Researcher: The target is a DUF3293 domain-containing protein from Acetobacteraceae, possibly just one domain of it. The site spans strands carrying R18, R20 and F81, helical R56 and H60, and an acidic loop from D85 to D87.

Target sequence: MVAAAQRWRAAYAATTYRARYRGRRVAVRLGQRGPGWVGQGAFVTGWNPRSVVQGRPANHRAQARLRAVLRGQGLRLAEGFGQPDDDHPGEPMLLAFPLRPALAARIGRAFRQNAVLLVAPRRPARLLWLR

Starting antibody Fv: VH: EVQLQESGPSLVKPSQTLSLTCSVTGDSITKGAWSWIRKFPGNKLEYMGYISSSGNTYYHPSLKSRISITRDTSKNQYYLQLNSVTTEDTATYYCARRRFFYWGQGTSVTVSS VL: DIVLTQSPATLSVTPGDSVSLSCRASQSVFLALHWYQQKSHESPRLLIKYIDVLESGIPSRFSGSGSGTDFTLSINSVETEDFGMYFCQQMGQYLSTFGGGTKLEIK

Folding the sequences together gives this model.
Amino acid sequence: MVAAAQRWRAAYAATTYRARYRGRRVAVRLGQRGPGWVGQGAFVTGWNPRSVVQGRPANHRAQARLRAVLRGQGLRLAEGFGQPDDDHPGEPMLLAFPLRPALAARIGRAFRQNAVLLVAPRRPARLLWLR
Amino acid sequence: EVQLQESGPSLVKPSQTLSLTCSVTGDSITKGAWSWIRKFPGNKLEYMGYISSSGNTYYHPSLKSRISITRDTSKNQYYLQLNSVTTEDTATYYCARRRFFYWGQGTSVTVSS
Amino acid sequence: DIVLTQSPATLSVTPGDSVSLSCRASQSVFLALHWYQQKSHESPRLLIKYIDVLESGIPSRFSGSGSGTDFTLSINSVETEDFGMYFCQQMGQYLSTFGGGTKLEIK
């Protein structure tokens, strides 16, 4: 568990998280504050559970399920993308808001993710580690 | 600023191996992923493959049986080998950082008897 | 592979015209859609990244729009320096792909 967490923490810190919502853009990194119009939110994904590469059909189905879950919670969703600094292929993500950390954690665990990125306007963006 | 420069032969005979070198300056090739792209006569671009920061390689399925991308981190260079070339491999070859903010100038390669 | 289909193949215009170039993806590329210009005898130049983010140094007459699978590059009031090839590119998977290109030429 600790070794797995250490392995993935560096990758998350070296990633830029982007999203678009009705013409407005977000680009945030760990330690940066999110925009005020998002408020308290999170970047979540269903792509590649436990950081294990999946086939595209399985990943698309997982992402569709994630959208349905988030819509069912009444959350606003922005299509997003996480791009690593070392040019490793990025991952599709969703920025959901307003979203409390506890619900973000439950959703991330349900989709077998290692972490979710929490965003807030007055606090540095941080990982909520799920494993 | 990162700069890339292709080098290698401009003419290769059919059935031979095309070998190209990309020399990178301005940053270490261990910090990014590095691509080979080619442009055919008629202006079609093909993404041939890349080598990742950790040295893993990813190849276009149509080239998988005959392409090899390697690197030498001590020389800050990476390489393309394309085996068993035909006239259909005639193209301008580019090296580029995978994010595509940095492209080489391109090198024209003709495959002809 | 994600196929990108660009249309039209050729656009003939007079300087000062405004134009739109289309790129359609066979699957969603999320935000990972970029636009390049390539003039004769030059390397491709990045114009727009992530659908609609203008690259530093690119004139504001260029803009991008779209979502999901349908994307547009717009040039407001084409200038003579704008003639050349335009390619869309997806980066949403391990192997990138390019569209077939649109040639922008003087009428």
């Amino acid at each position: 568990m600790v070794a797995a967490a250490q392995r993935w923490r560096a990758a998350y810190a070296a990633t830029t998280y982007r999203a678009r919502y009705r013409g407005r853009r977000v680009a945030v990194r760990l330690g940066q504050r999110g925009p005020g119009w998002v408020g308290q939110g999170a970047f979540v994904t269903g792509w590649n559970p436990r950081s294990v590469v999946q086939g595209r059909p399985a990943n698309h189905r997982a992402q569709a399920r994630l959208r349905a879950v988030l819509r069912g919670q009444g959350l606003r969703l922005a299509e997003g993308f996480g791009q690593p600094d070392d040019d490793h292929p990025g991952e599709p993500m969703l920025l959901a808001f307003p979203l409390r950390p506890a619900l973000a954690a439950r959703i991330g665990r349900a989709f077998r993710q290692n972490a979710v990125l929490l965003v807030a306007p007055r606090r540095p963006a941080r990982l909520l580690w799920l494993r | 600023e990162v700069q890339l420069q292709e080098s290698g032969p401009s003419l290769v005979k059919p059935s031979q191996t095309l070998s190209l070198t990309c020399s990178v300056t301005g940053d270490s090739i261990t910090k990014g992923a590095w691509s080979w792209i080619r442009k055919f006569p008629g202006n079609k671009l093909e993404y041939m493959g890349y080598i990742s920061s950790s040295g893993n390689t990813y190849y276009h399925p149509s080239l998988k049986s005959r392409i090899s991308i390697t690197r030498d981190t001590s020389k800050n260079q990476y390489y393309l080998q394309l085996n068993s070339v035909t006239t259909e491999d005639t193209a301008t070859y580019y090296c580029a950082r995978r994010r595509f903010f940095y492209w080489g100038q391109g090198t024209s390669v003709t495959v002809s008897s | 592979d994600i196929v990108l289909t660009q249309s039209p193949a050729t656009l003939s215009v007079t300087p000062g015209d405004s134009v739109s170039l289309s790129c359609r993806a066979s699957q969603s590329v999320f935000l990972a859609l970029h636009w390049y210009q390539q003039k004769s005898h030059e390397s491709p130049r990045l114009l727009i990244k992530y659908i609609d983010v203008l690259e530093s140094g690119i004139p504001s007459r260029f803009s991008g729009s779209g979502s999901g699978t349908d994307f547009t590059l717009s040039i407001n009031s084409v200038e003579t320096e704008d003639f050349g090839m335009y390619f869309c590119q997806q980066m949403g998977q391990y192997l990138s792909t390019f569209g077939g290109g649109t040639k922008l030429e003087i009428k």

Modeller: All structures and binding effects here come from prediction, not laboratory measurement. H: and L: mark the antibody's heavy and light chains, each numbered sequentially, and unprefixed residues are the target's. The parent is the best design so far.

Researcher: In CDR-L3, L:Y94 rests against V53, H88 and P89. Does L:Y94F make a better binder?

Modeller: No, it is predicted to be no different, so the parent stays. Phenylalanine keeps only the P89 contact, suggesting that the hydroxyl adds little.

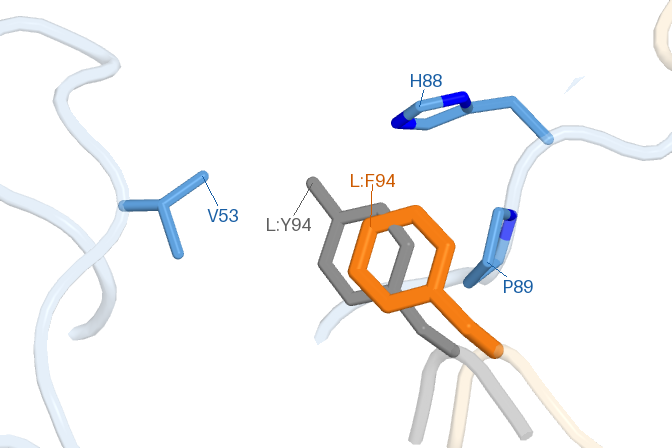
L:Y94F beside V53, H88 and P89, with the old side chain gray, the new one orange and target residues blue. These views use one predicted model apiece and draw its polar contacts as dashes; some don't hold up in repeat predictions, and the text doesn't count them.

Researcher: In CDR-L1, L:F30 touches W47, H60 and P92, while L:L31 lies across R18 to R20 and E79 to F81. If the parent acquires L:F30M/L:L31I, which way does binding move?

Modeller: Sharply downward, by prediction, and no reliable binding arrangement emerges. Isoleucine branches nearer the backbone and may fit the strands poorly, but methionine could also be responsible.

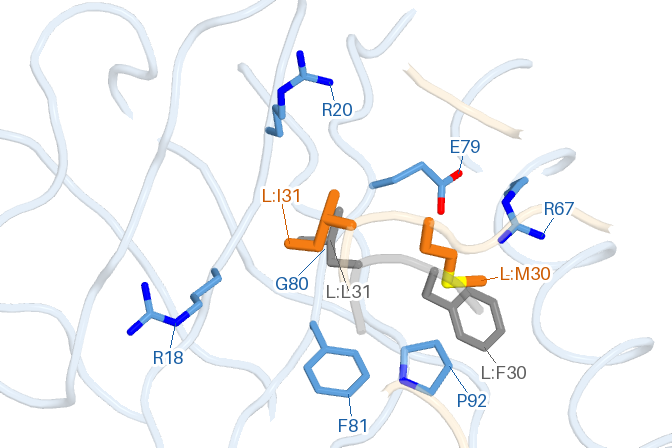
L:F30M/L:L31I with R18, R20, E79, G80, F81 and P92.

Researcher: H:G32 in CDR-H1 only grazes D86 and D87. Is binding worse or better with H:G32Y?

Modeller: Much worse, in the model. Tyrosine finds no lasting contact, H:A33 loses its backbone hydrogen bond to D87, and H:R97 stops packing there. The bulky ring probably disturbs the approach to the acidic loop.

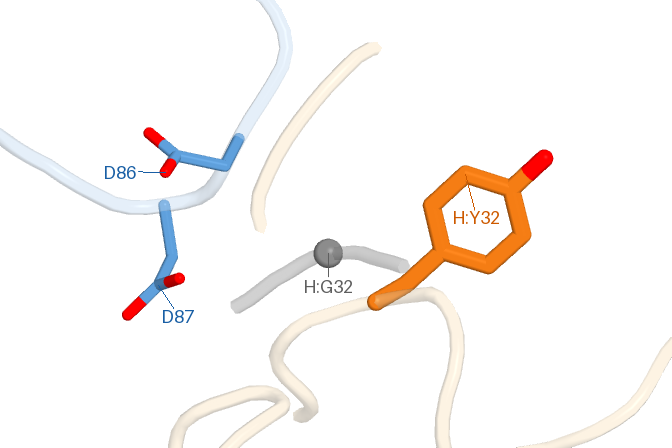
H:G32Y near D86 and D87.

Researcher: L:Q27 in CDR-L1 hydrogen-bonds to R56, and L:L31 covers the strands. Is the L:Q27A/L:L31S version a better binder than the parent?

Modeller: No, it is predicted to be far poorer, and its placement is uncertain. Alanine cannot make that side-chain bond and serine offers little nonpolar surface, so either loss could matter.

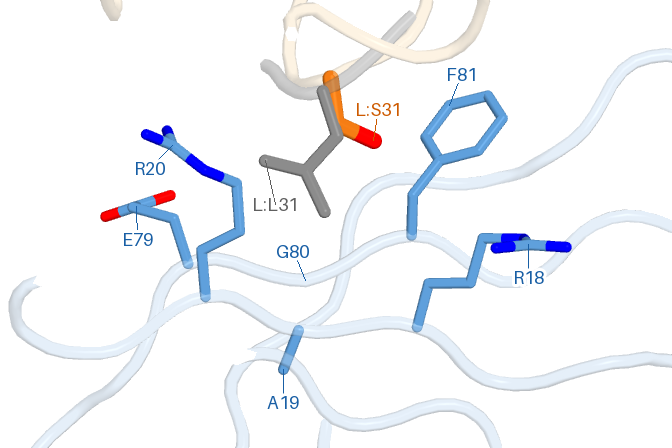
L:L31S, overlaid on the parent's pose, with R18 to R20 and E79 to F81.

Researcher: L:D52 in CDR-L2 packs against R20 and forms salt bridges with R20 and R25. Does L:D52Q make the association less stable?

Modeller: Yes, much less stable in the prediction, with no dependable docking. Glutamine is both longer and uncharged, and this variant cannot separate those effects.

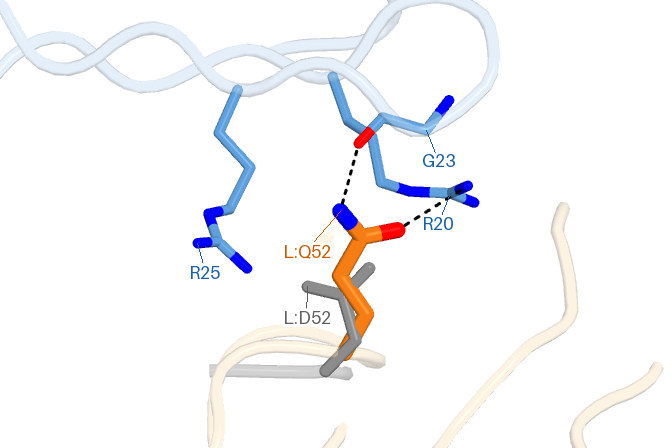
L:D52Q with R20, G23 and R25.

Researcher: At that same aspartate by the two arginines, does L:D52W undermine what the parent does well?

Modeller: Yes, it severely undermines predicted binding, and the complex is again uncertain. An indole may simply be too large here. The starting design remains the parent.

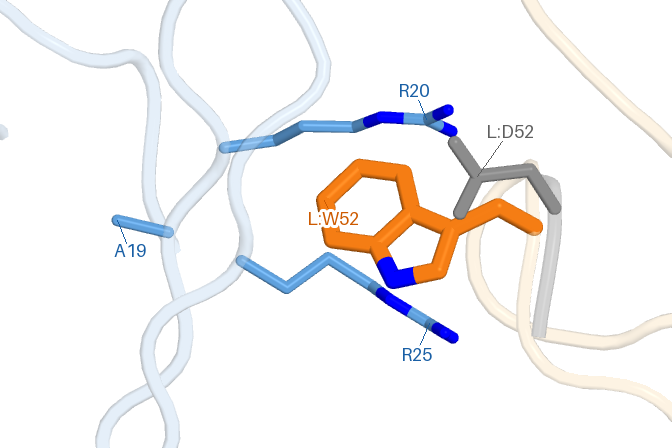
L:D52W with A19, R20 and R25.

Researcher: H:R99 in CDR-H3 has a salt bridge to D87 and a hydrogen bond to the D85 backbone. Does H:R99S make a better binder?

Modeller: Yes, it is predicted to, and it becomes the parent. Serine gives up both bonds but still packs against D87. With H:R97 already pairing with D87 and H:R98 alongside, a third arginine may crowd the loop more than it helps.

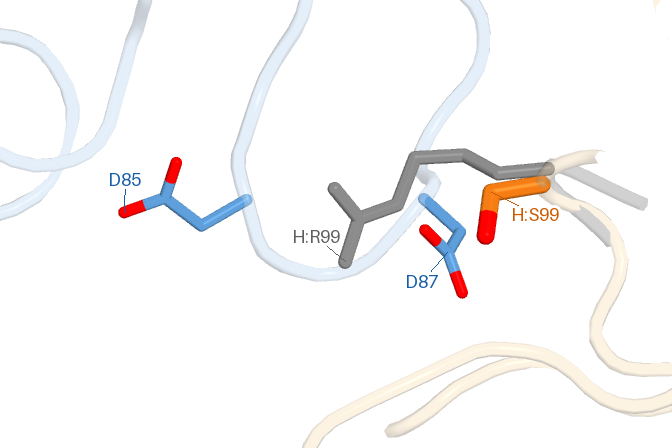
H:R99S with D85 and D87.

Researcher: Suppose L:Q27, with its hydrogen bond to R56, is replaced through L:Q27W. Where does binding go?

Modeller: Downward, the model suggests, so the parent stays. Tryptophan lies against R56, P57 and H60, but the hydrogen bond goes, as do backbone bonds from L:S28 to R56 and H:A33 to D86. The added surface apparently fails to repay those losses.

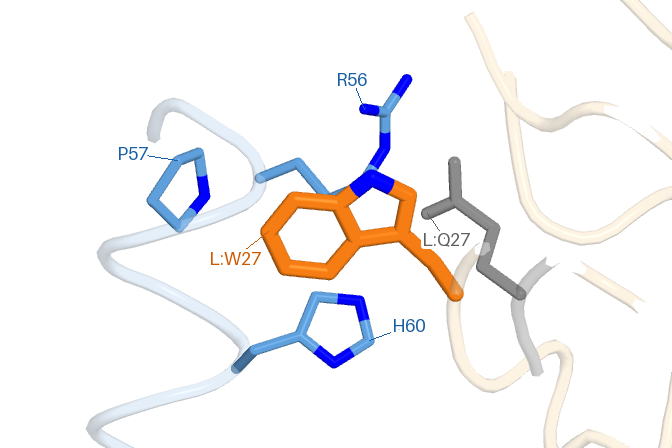
L:Q27W with R56, P57 and H60.

Researcher: L:F30 now contacts W47, R56, H60, F81 and P92, and the L:G92 backbone in CDR-L3 hydrogen-bonds to R56. Is binding worse or better with L:F30S/L:G92L?

Modeller: Better, by prediction, and both substitutions carry forward. Serine hydrogen-bonds to the G80 backbone, and both new residues touch P92, though backbone bonds to R56 are lost. Leucine may replace some of the ring's nonpolar packing, but neither change can be credited alone.

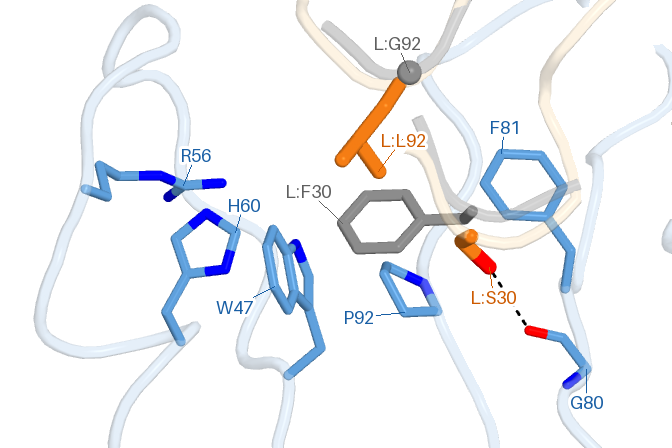
L:F30S/L:G92L with W47, R56, H60, G80, F81 and P92.

Researcher: In this parent, L:Q27 merely brushes H60. Is the L:Q27E version the better binder?

Modeller: Yes, it is computed to be, and it takes over as parent. Glutamate forms a salt bridge with R56 and a hydrogen bond to H60, while L:L92 gains contact with W47. A negative charge at the same side-chain length likely suits this basic helix.

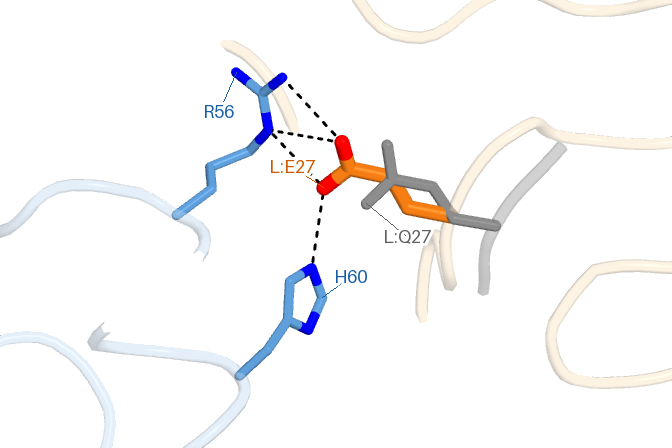
L:Q27E with R56 and H60.

Researcher: L:L92 sits against W47 and P92. Does L:L92K make the association less stable?

Modeller: Yes, modelled stability falls, so leucine stays. Lysine keeps both contacts and hydrogen-bonds to H60, but L:I2 and L:Q93 lose touch with R56. A positive charge may be unwelcome near that arginine.

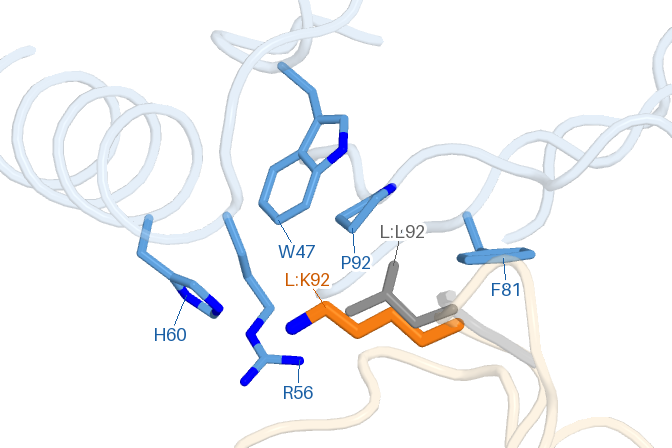
L:L92K with W47, R56, H60, F81 and P92.

Researcher: L:E27 engages R56 and H60, and L:L31 still spans R18 to R20 and E79 to F81. Does L:E27H/L:L31Q undermine the parent's binding?

Modeller: Yes, the predicted drop is large. Histidine loses the salt bridge and hardly reaches H60. Glutamine hydrogen-bonds to the E79 backbone and touches G80 and F81, but leaves R18 to R20. Both losses plausibly contribute.

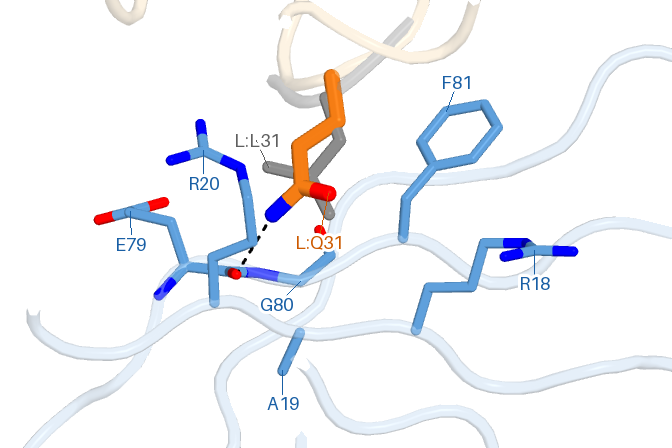
L:L31Q with R18 to R20 and E79 to F81.

Researcher: H:S99 now hydrogen-bonds to Q83 and packs against Q83 and D87. Does H:S99Q improve the binder?

Modeller: No, predicted binding is about the same, and serine stays. Glutamine makes the same contacts, though its neighbours lose some packing on the acidic loop. Either neutral polar side chain seems adequate.

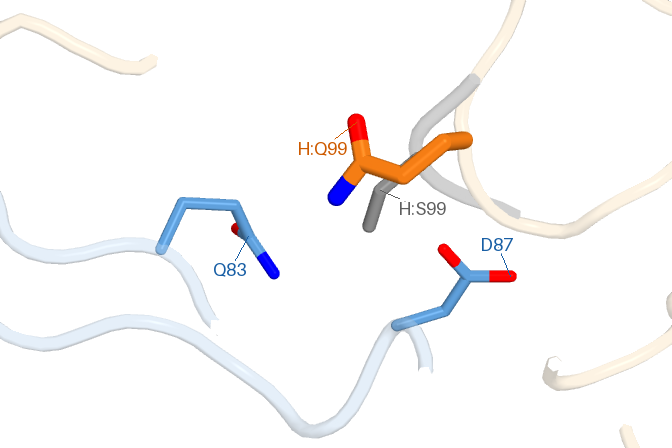
H:S99Q with Q83 and D87.

Researcher: H:K31 in CDR-H1 skims D85 and D86, and L:M91 in CDR-L3 skims F81. Which way would H:K31S/L:M91I move binding?

Modeller: Probably nowhere; the prediction stays flat and neither is kept. Both new residues remain marginal to the interface, which may explain it, although H:S99 and H:F100 lose some packing.

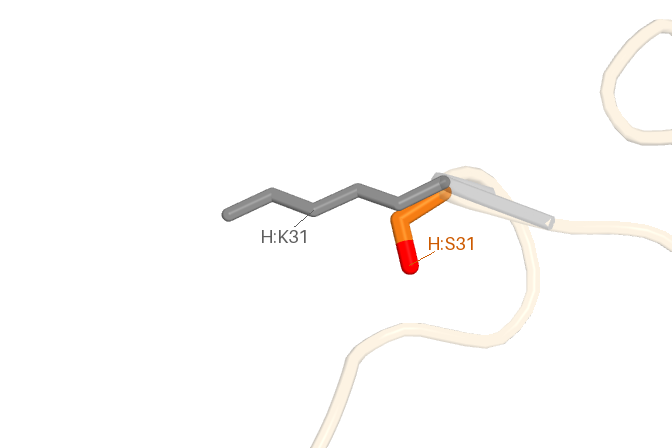
H:K31S, with no target residue near enough to draw.

Researcher: L:Y94 now rests only on P89. Is binding worse or better with L:Y94W?

Modeller: Neither, in the model, so tyrosine stays. Tryptophan keeps P89 and also reaches V53, but this spot seems indifferent to which aromatic ring it gets.

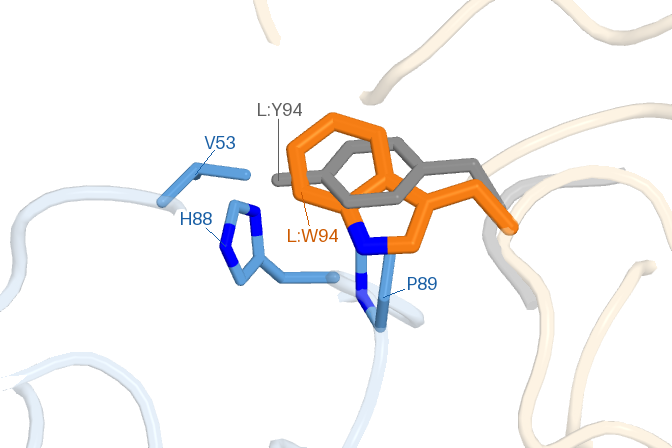
L:Y94W with V53, H88 and P89.

Researcher: L:D52 has its salt bridges to R20 and R25, plus a backbone hydrogen bond to R25. Is the L:D52N version a better binder than the parent?

Modeller: No, they are predicted to be on par, and aspartate stays. Asparagine loses both salt bridges but packs against both arginines and keeps the backbone bond. Given glutamine and tryptophan in the earlier parent, compact shape appears to matter more than charge.

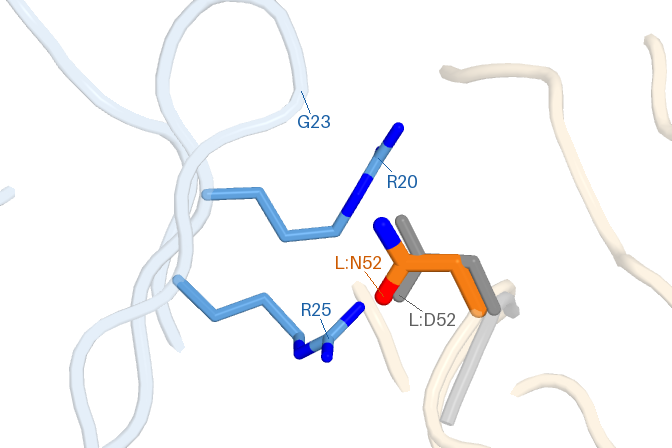
L:D52N with R20, G23 and R25.

Researcher: Which design is best overall?

Modeller: The one carrying H:R99S/L:Q27E/L:F30S/L:G92L. It is predicted to bind far better than the start, with a confidently modelled interface.

Its sequence: VH: EVQLQESGPSLVKPSQTLSLTCSVTGDSITKGAWSWIRKFPGNKLEYMGYISSSGNTYYHPSLKSRISITRDTSKNQYYLQLNSVTTEDTATYYCARRSFFYWGQGTSVTVSS VL: DIVLTQSPATLSVTPGDSVSLSCRASESVSLALHWYQQKSHESPRLLIKYIDVLESGIPSRFSGSGSGTDFTLSINSVETEDFGMYFCQQMLQYLSTFGGGTKLEIK

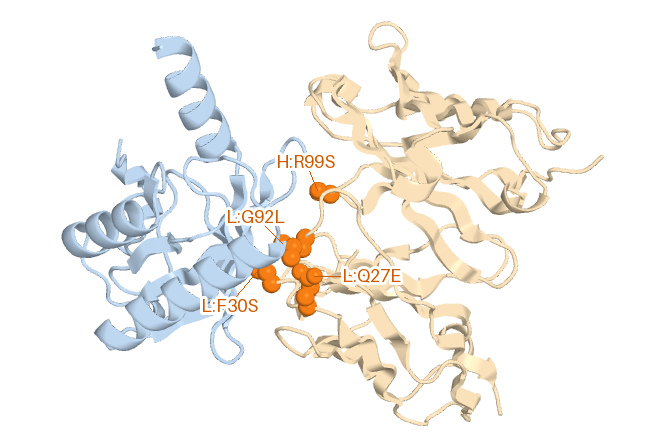
The final complex, with the target pale blue, the binder pale orange and side chains that differ from the start as orange spheres.

Researcher: What does this target want from a binder?

Modeller: At the acidic loop, the predictions favor a neutral polar residue at H:99 and glycine over tyrosine at H:32, with H:A33, H:S53, H:R97 and H:R98 supplying hydrogen bonds and a salt bridge. At the helix they favor glutamate at L:27, facing R56 and H60. Near W47 and P92 they favor serine at L:30 together with leucine at L:92.

On the strands, they favor compact aspartate or asparagine at L:52 and keeping leucine at L:31, although that leucine is only ever replaced alongside another substitution. Any of the three aromatics serves at L:94. They argue against bulk at H:32, larger side chains at L:52, tryptophan at L:27, and positive charge at H:99 or L:92.